# Side-chain replacements in a minibinder against mouse Glyatl3

The site on mouse glycine-N-acyltransferase-like protein 3 (Glyatl3) poses a problem of mixed chemistry. Most of it is loop, with nonpolar side chains interspersed among polar and charged ones, and beside it lies a helix bearing basic residues. A binder has to cover the nonpolar surface while accommodating groups that otherwise interact with water. All structures and binding outcomes described here are computed, and none is measured.

Target sequence: MLVLKCSTKLFILENMLKSHFPESLKVYGAVMNINRGNPFQKEVVLDSWPNFKVIITRREREAETDNLDHYTNAYAVFYKDIRAYQQLLEEHDVINWDQVFQIQGLQSELYAASKAVAKARLLDLDINLASFKAVHFSPVSSVPDHSFLTGPTPRLTYLSVSDADLLNRTWSRGGNQQCLRYLANLIACFPSVCVRDEKGNPVSWGITDQFATMCHGYTLPDHRRKGYSRLVALTLARKLQSRGFPSQGNVLDDNLASINLLKSVQAEFLPCRFHRLILTPAAFSRQAHL

Starting 80-residue minibinder: SEPISVYVVVTRLDGRETEYIFEVSPEMSVREVLEFIAELFSIDPSKFRLTFDGEPLPLDQPLSDLGIEPGATLRIELKE

Co-folded model of the target and the binder:
């Protein structure tokens, strides 16, 4: 087990990860953010250097202050050898298993391998798997073409941290204190775009997460079919691309509105799927019921 | 100070125009407004200028000194 701290080696790693797209995209996004001020206080764990078989990005242990915050306490994984992934996690304290957390990756065996590690370590936990389409935006023109706008003149700007409450209330898996703090931190640390109404309230938006993934795209029901979601998506994708980020996204198979949006902006559906594991120790499940 | 709304017109390569509303502070310099728009659209501010009533705005003056009032229409244009 090696924790890669050297800034020169971390920039070399960032470039090495490009040769492993699409499977390395989550780790790549995390490493890019580590190399750009490290706002989410993450670190890189490898089995060896420079000939690694496994890369895991994790929060620094000192930064893990809320055992229920699985949104923030998320691991990104890339492996060249699934057995090396299992061995690294079995033989070393790479993962803090005494919390609610996520494992994220773009490789199909991630769930089965992670479950096997938990069993080998005799852990009593629940693992919830979600699987998503993975997308990448094609290069967006440097000159905006927003002929698709049919609504009122857009008040285009950024989100502010105070807008996190609205995002938390409108997201079906939000509405709790951990999610509120997480969304506030994403807005504070990473690119966002929104359209506001005349009173200054956001009506359409998109943000970026700690893995450089475009996420939480939403338009309030009364403001739909005005072109705002396309404006937001293209503007955010352009912003990420101009900074050298991969402009990637994830979408559930049954989210037809988002799939149609992505098709309308000619996003590319990648030949892999995104896998998100939420791991809940049994002790936390009983506590959540109380 | 309280923000003001200004319209900003962006000219596309084919000559068509797209209009946006930006909330800006009257104390912002023209340079700061141009840089805000350029960052939002990820364009190089050194290649563009802001104009009002057909005249280039001086970069280092605040909007309030230039008669830019709420509802004013500014244009962002390529430099020659």
């Amino acid at each position: 087990m090696l924790v890669l701290k050297c800034s020169t080696k971390l920039f070399i790693l960032e470039n090495m990860l490009k040769s492993h797209f699409p499977e390395s995209l989550k780790v790549y996004g995390a490493v890019m953010n580590i190399n750009r001020g490290n706002p989410f206080q993450k670190e890189v764990v490898l089995d060896s250097w420079p000939n690694f078989k496994v890369i895991i990005t994790r929060r620094e242990r000192e930064a893990e202050t809320d055992n229920l915050d699985h949104y923030t306490n998320a691991y990104a994984v890339f492996y060249k050898d699934i057995r090396a992934y299992q061995q690294l996690l079995e033989e070393h304290d790479v993962i803090n298993w005494d919390q609610v957390f996520q494992i994220q990756g773009l490789q199909s065996e991630l769930y089965a391998a992670s479950k096997a590690v938990a069993k080998a370590r005799l852990l009593d936990l629940d693992i919830n798997l979600a699987s998503f389409k993975a997308v990448h935006f094609s290069p967006v023109s440097s000159v905006p073409d927003h002929s698709f706008l049919t609504g009122p003149t857009p008040r285009l700007t950024y989100l502010s941290v105070s807008d996190a409450d609205l995002l938390n209330r409108t997201w079906s898996r939000g509405g709790n204190q951990q999610c509120l703090r997480y969304l506030a931190n994403l807005i504070a640390c990473f690119p966002s775009v929104c359209v506001r109404d005349e009173k200054g309230n956001p009506v359409s938006w998109g943000i970026t997460d700690q893995f450089a993934t475009m996420c939480h795209g939403y338009t309030l029901p009364d403001h739909r079919r005005k072109g705002y979601s396309r404006l937001v998506a293209l503007t955010l994708a352009r912003k990420l691309q101009s900074r050298g980020f991969p402009s990637q996204g994830n979408v559930l198979d049954d989210n037809l509105a988002s799939i149609n949006l992505l098709k309308s902006v000619q996003a590319e559906f990648l030949p892999c799927r995104f896998h998100r594991l939420i791991l809940t120790p049994a002790a936390f499940s009983r506590q959540a019921h109380l | 100070s309280e923000p003001i709304s200004v319209y900003v017109v962006v000219t596309r390569l084919d000559g068509r125009e797209t209009e946006y509303i930006f909330e800006v502070s009257p104390e912002m310099s023209v340079r700061e407004v141009l840089e805000f728009i350029a960052e939002l659209f990820s364009i190089d501010p050194s290649k563009f200028r802001l104009t009002f009533d057909g005249e280039p705005l001086p970069l280092d003056q605040p909007l309030s000194d230039l008669g830019i009032e709420p509802g004013a229409t500014l244009r962002i244009e390529l430099k020659e």

In the starting model, the binder's second strand runs along the target loop, with a backbone hydrogen bond from binder Ile21 to target Pro154. The binder's first helix rests on target Leu156, Thr157 and Tyr158. Each mutant is built from and compared with the current lead, initially this design.

## p.Leu13Tyr

Predicted affinity decreases slightly with p.Leu13Tyr. Binder Leu13 sits in a loop and has no persistent contact with the target. The tyrosine mutant cannot be placed reliably, so contacts do not explain the difference. The starting design remains the current lead.

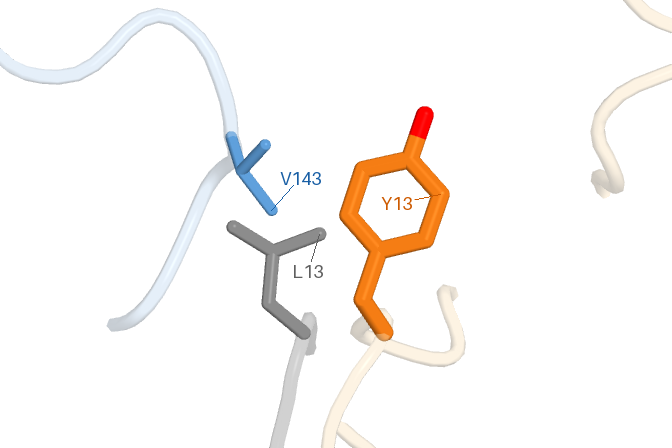
The p.Leu13Tyr replacement near target Val143, with the old side chain in gray, the new one in orange and the target in blue. In every panel, a dashed line is a polar contact in that particular model; the text goes by what most predictions agree on, which may be fewer bonds.

## p.Glu19Ser/p.Tyr20Gln

The mutant p.Glu19Ser/p.Tyr20Gln shows a large decrease in predicted affinity and is set aside. In the current lead's second strand, Glu19 lies against target Thr153, while Tyr20 hydrogen-bonds to target His146 and contacts His146, Pro154, Leu156 and Leu231. The mutant has no dependable binding mode. Loss of the aromatic ring is a plausible cause, since glutamine offers much less nonpolar surface, but the effects of the replacements cannot be separated.

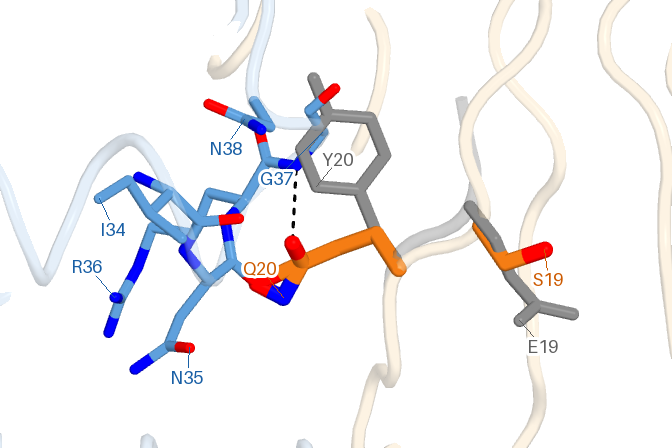
The p.Glu19Ser/p.Tyr20Gln replacements with target Ile34 through Asn38, the old binder superimposed on the new pose.

## p.Ser5Gln/p.Phe36Leu

With p.Ser5Gln/p.Phe36Leu, predicted affinity decreases sharply, and neither replacement is kept. Binder Ser5, in the first strand, hydrogen-bonds to target Arg155, and binder Phe36, in the first helix, rests against target Tyr158. The mutant's placement is uncertain. Glutamine may be too long to reproduce the serine bond, or leucine may match the tyrosine ring less well than phenylalanine does.

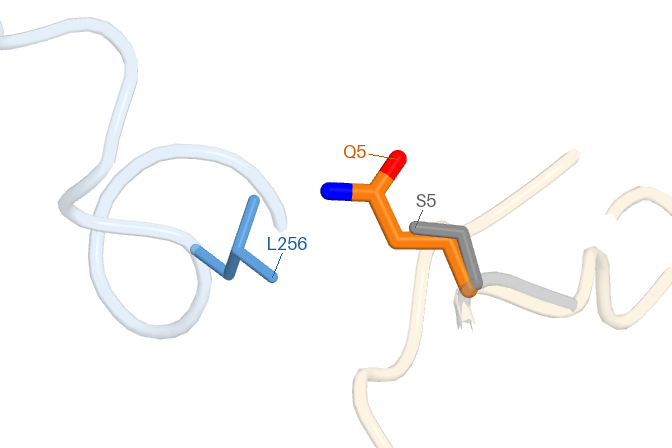
The p.Ser5Gln replacement with target Leu256, the old binder superimposed on the new pose.

## p.Ser5Asp/p.Ser42Gly

A large increase in predicted affinity follows p.Ser5Asp/p.Ser42Gly, which becomes the current lead. Binder Asp5 forms a salt bridge with target Arg155 where serine offered a neutral hydrogen bond. In the loop after the first helix, binder Ser42 contacts target Arg238 and makes hydrogen bonds with Arg238 and Ser242, whereas Gly42 only grazes that helix.

Elsewhere, binder Ile21 gains a backbone hydrogen bond with target Leu156, and binder Val10 and Arg12 reach target Pro144 and Ser147, respectively. The binder gives up the Tyr20 contact with Leu156, the Glu23 salt bridge with Arg155 and the Glu39 backbone hydrogen bond with Lys239. Charge pairing at position 5 and backbone freedom at position 42 could each improve the fit, but neither is tested alone.

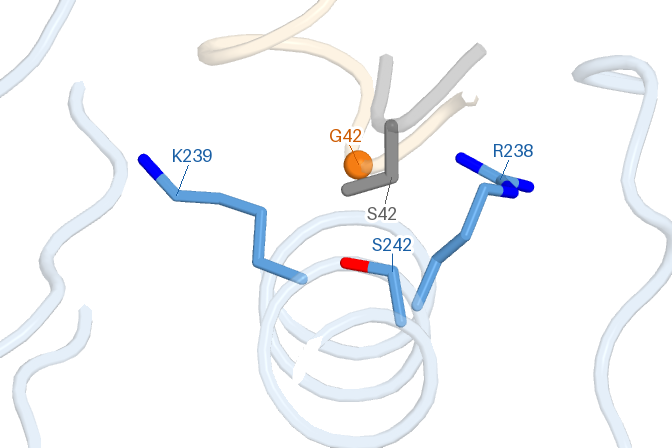
The p.Ser42Gly replacement with target Arg238, Lys239 and Ser242.

## p.Thr11Leu

Predicted affinity is essentially unchanged by p.Thr11Leu, so threonine stays. Binder Thr11, in the first strand, has no stable target contact, and leucine merely brushes target Val143, probably burying too little surface to matter. Binder Asp14 also comes close to the similarly charged target Asp145.

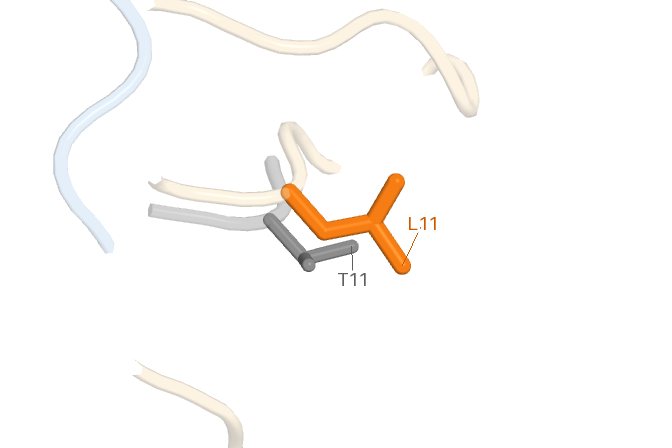
The p.Thr11Leu replacement, with no target residue near enough to be drawn.

## p.Phe41Asp

The replacement p.Phe41Asp greatly decreases predicted affinity and is not retained. In the current lead's first helix, Phe41 lies against target Pro144 and Leu156 and makes a backbone hydrogen bond to target Arg238. No reliable pose emerges with aspartate. A short, charged side chain probably leaves these nonpolar residues uncovered and is costly to remove from water.

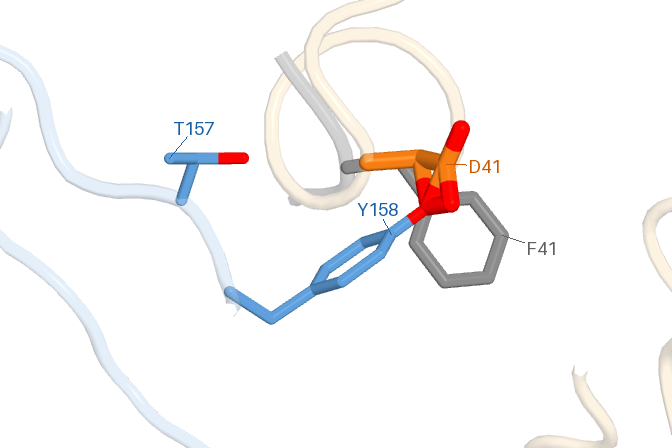
The p.Phe41Asp replacement with target Thr157 and Tyr158, the old binder superimposed on the new pose.

## p.Val10Ile

Predicted affinity decreases with p.Val10Ile, leaving the current lead in place. Both side chains contact target Pro144 from the binder's first strand. Binder Tyr20 and Leu40 gain contact with target Leu156, and Leu40 also reaches target Thr235. However, binder Tyr7, Phe22 and Phe41 lose their respective contacts with target Thr153, Leu156 and Pro144. Extra bulk on a side chain that branches next to the backbone may shift the surrounding packing unfavorably.

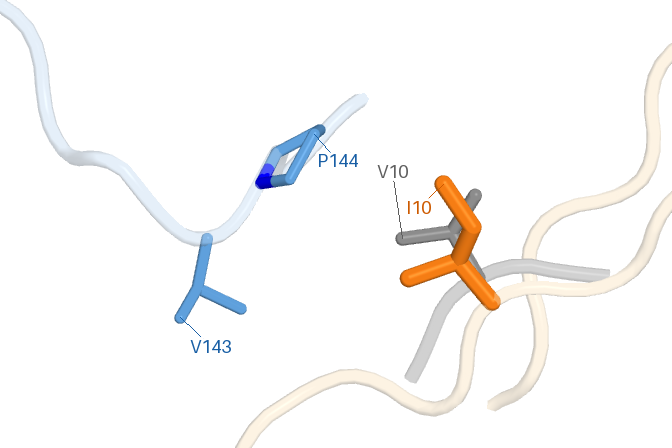
The p.Val10Ile replacement with target Val143 and Pro144.

## p.Val10Leu

The mutant p.Val10Leu gives a slight increase in predicted affinity and becomes the current lead. Binder Leu10 keeps the contact with target Pro144. Binder Leu40 gains contact with target Leu156, while binder Phe41 loses its backbone hydrogen bond to target Arg238. Because leucine and isoleucine are the same size, their different outcomes suggest that shape matters here, with branching farther from the backbone easier to accommodate.

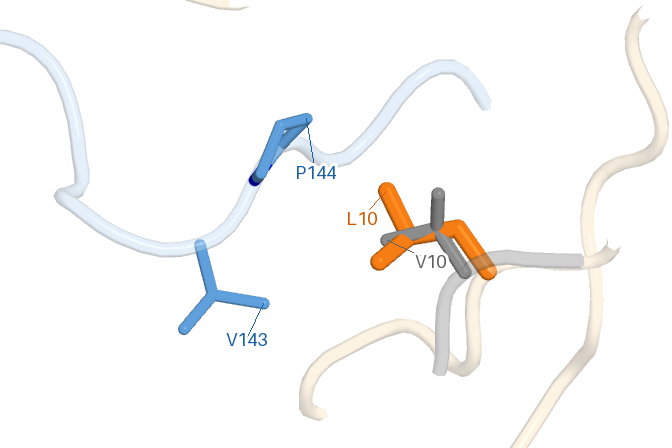
The p.Val10Leu replacement with target Val143 and Pro144.

## p.Glu19Ser/p.Ile21Ser

For p.Glu19Ser/p.Ile21Ser, predicted affinity decreases, and the pair is dropped. In the binder's second strand, Glu19 contacts and hydrogen-bonds to target Thr153. Binder Ile21 lies against target Thr153 and Arg155 and pairs its backbone with Pro154 and Leu156. The mutant adopts a different pose, in which Ser19 and Ser21 only skim target Gln266 and Lys263, respectively. Serine can make the same backbone bonds, so the shift suggests that one or both original side chains help hold the strand in place.

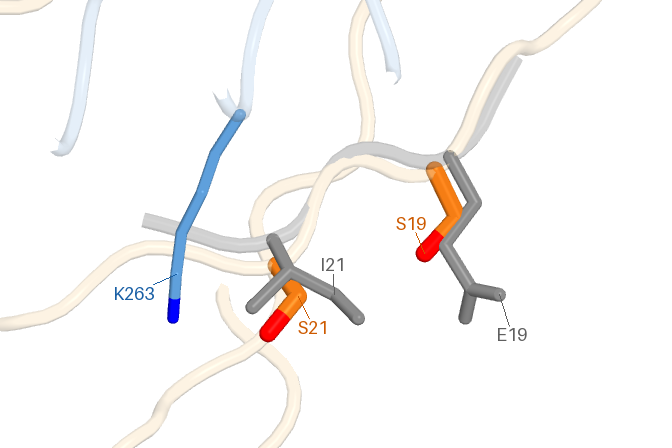
The p.Glu19Ser/p.Ile21Ser replacements with target Lys263, the old binder superimposed on the new pose.

## p.Phe22Asp

A steep decrease in predicted affinity accompanies p.Phe22Asp, and phenylalanine is retained. Binder Phe22, in the second strand, covers target Leu156, whereas the mutant has no well-defined placement. A carboxylate is presumably a poor partner for leucine, and removing the ring may also disturb the binder's own packing.

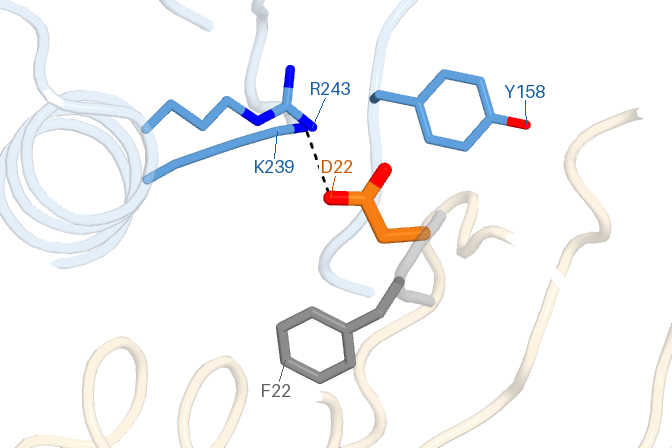
The p.Phe22Asp replacement with target Tyr158, Lys239 and Arg243, the old binder superimposed on the new pose.

## p.Phe41Lys

With p.Phe41Lys, predicted affinity decreases greatly, so the current lead stands. Binder Phe41 contacts target Pro144 and Leu156, and the lysine mutant cannot be positioned with confidence. Since aspartate and lysine fare similarly at this helix position, the likely problem is exchanging a nonpolar ring for a charge of either sign.

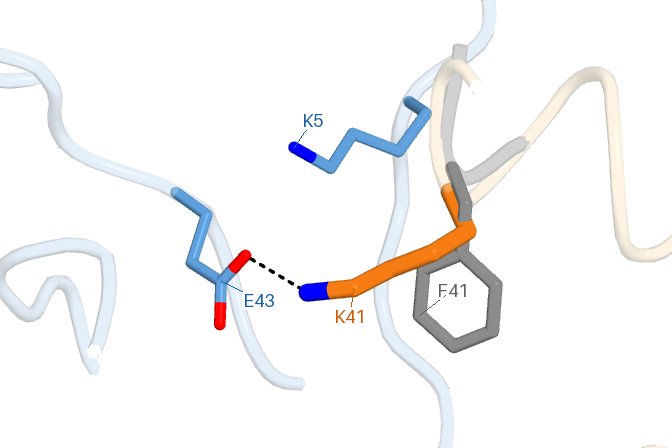
The p.Phe41Lys replacement with target Lys5 and Glu43, the old binder superimposed on the new pose.

## p.Leu78Tyr

The replacement p.Leu78Tyr decreases predicted affinity and is not carried forward. Binder Leu78, in the fourth strand, touches target Val143. Tyrosine keeps that contact and adds a hydrogen bond to target Ser142. Binder Leu10 and Arg12 also reach Val143, and binder Thr18 meets target His146.

Against these gains, binder Ile21 loses its backbone bond with target Leu156, and binder Tyr7 and Arg12 part from target Thr153 and Ser147, respectively. The larger ring may improve local contact at the expense of strand pairing.

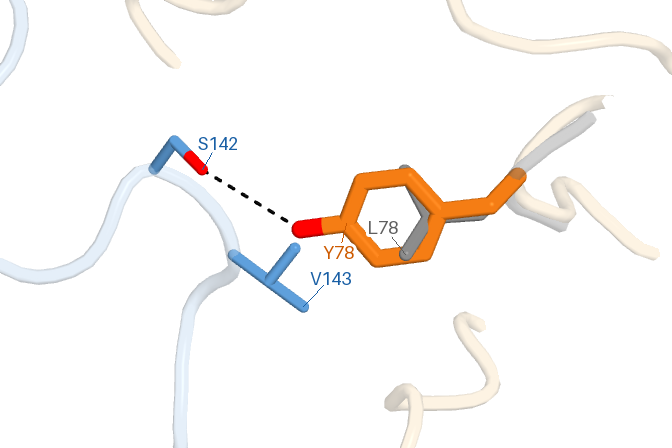
The p.Leu78Tyr replacement with target Ser142 and Val143.

## p.Leu40Phe/p.Ile43Leu

Predicted affinity increases with p.Leu40Phe/p.Ile43Leu, making this mutant the current lead. In the binder's first helix, Phe40 keeps leucine's contacts with target Leu156, Thr157 and Tyr158 and extends to Val193 and Thr235. In the following loop, binder Ile43 rests on target Pro144, whereas Leu43 makes only glancing contacts.

Binder Phe41 gains contact with target His146 and recovers its backbone bond to Arg238. Binder Leu10 reaches target Val143, and binder Arg12 leaves target Ser147. Fuller occupation of the space between the target's loop and helix is a plausible explanation, although the gain cannot be assigned to either replacement alone.

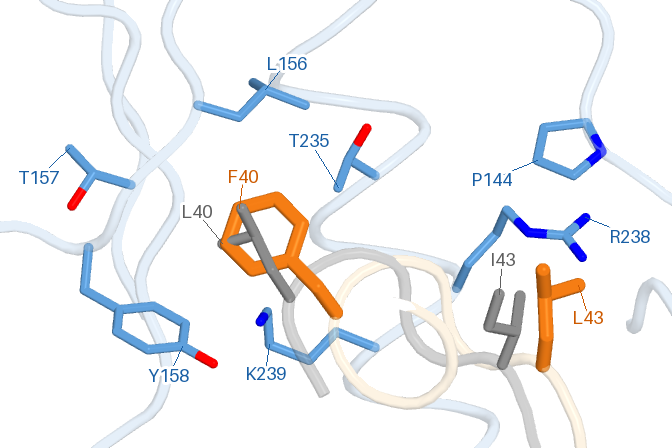
The p.Leu40Phe/p.Ile43Leu replacements with target Pro144, Leu156, Thr157, Tyr158, Thr235, Arg238 and Lys239.

## p.Leu13Lys

The mutant p.Leu13Lys leaves predicted affinity about level and is not adopted. Neither leucine nor lysine makes a lasting target contact from this binder loop, where the charge can probably stay solvated. Binder Glu39 gains contact with target Lys239, while binder Phe40 loses target Leu156 and Val193, with no evident net effect.

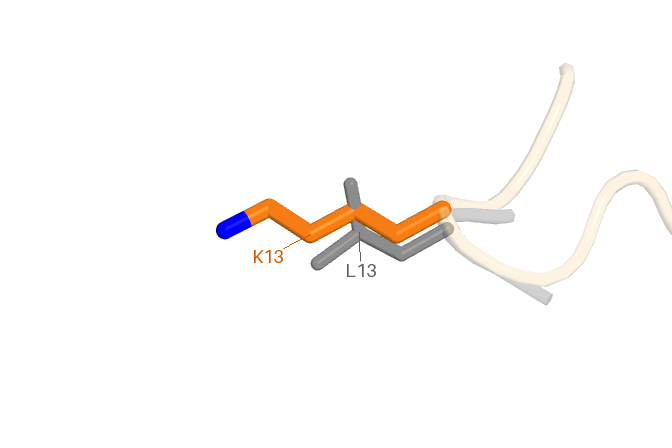
The p.Leu13Lys replacement, with no target residue near enough to be drawn.

## p.Arg12Gly

An increase in predicted affinity comes with p.Arg12Gly, which is kept. Binder Arg12, in the first strand, lies against target Asp145 and forms a salt bridge with it, whereas glycine only brushes target Val143 and Pro144. Binder Leu13 now meets target Val143, and binder Thr18 meets target His146. Removing the long side chain may let this region settle against the target loop. That benefit would have to outweigh the lost salt bridge, the loss of binder Phe41's backbone bond to target Arg238, and the approach of binder Asp14 to target Asp145.

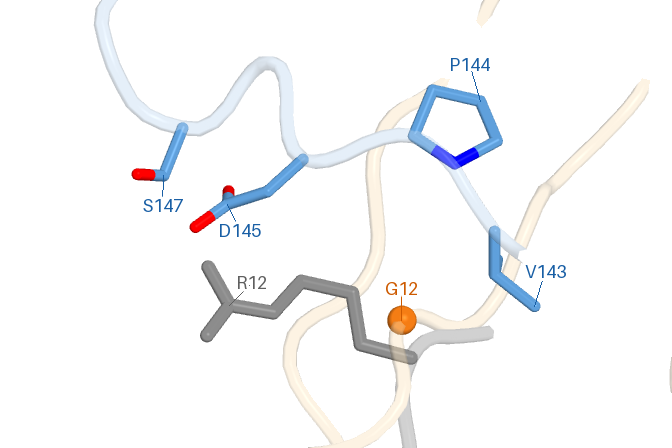
The p.Arg12Gly replacement with target Val143, Pro144, Asp145 and Ser147.

## Combined replacements

The best design of the series carries p.Ser5Asp/p.Val10Leu/p.Arg12Gly/p.Leu40Phe/p.Ser42Gly/p.Ile43Leu. Its predicted affinity is far higher than that of the starting design, and its interface is modelled with confidence.

Final sequence: SEPIDVYVVLTGLDGRETEYIFEVSPEMSVREVLEFIAEFFGLDPSKFRLTFDGEPLPLDQPLSDLGIEPGATLRIELKE

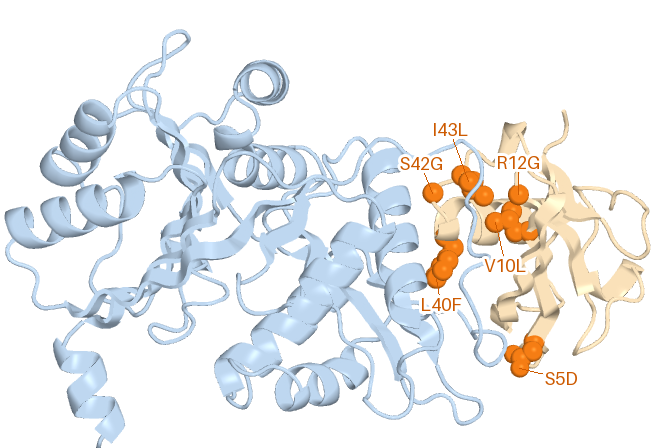
The whole final complex, with the target in pale blue, the binder in pale orange and the side chains that differ from the start as orange spheres.

## What the predictions favor at this site

The predictions favor a binder strand that pairs with the backbone of target Pro154 and Leu156, as Ile21 does, supported by binder Tyr7 and Glu19 at target Thr153. Aromatic side chains at binder positions 20, 22, 40 and 41 surround target Leu156, and binder Phe36 covers target Tyr158. Leucines at binder positions 10 and 78 suit the patch formed by target Val143 and Pro144. An acidic side chain at position 5, facing target Arg155, is favored together with glycine at 42, as is Phe40 together with Leu43. Glycine is preferred to arginine at position 12.

The predictions disfavor either charge at binder position 41, aspartate at 22, isoleucine at 10 and tyrosine at 78. They also disfavor paired changes to smaller polar residues within positions 19 to 21, and glutamine at 5 combined with leucine at 36. The replacements tried at positions 11 and 13 offer no predicted gain. Overall, the models suggest that an added hydrogen bond or salt bridge at the rim is worth less than preserving the strand pairing and the nonpolar cover around target Leu156.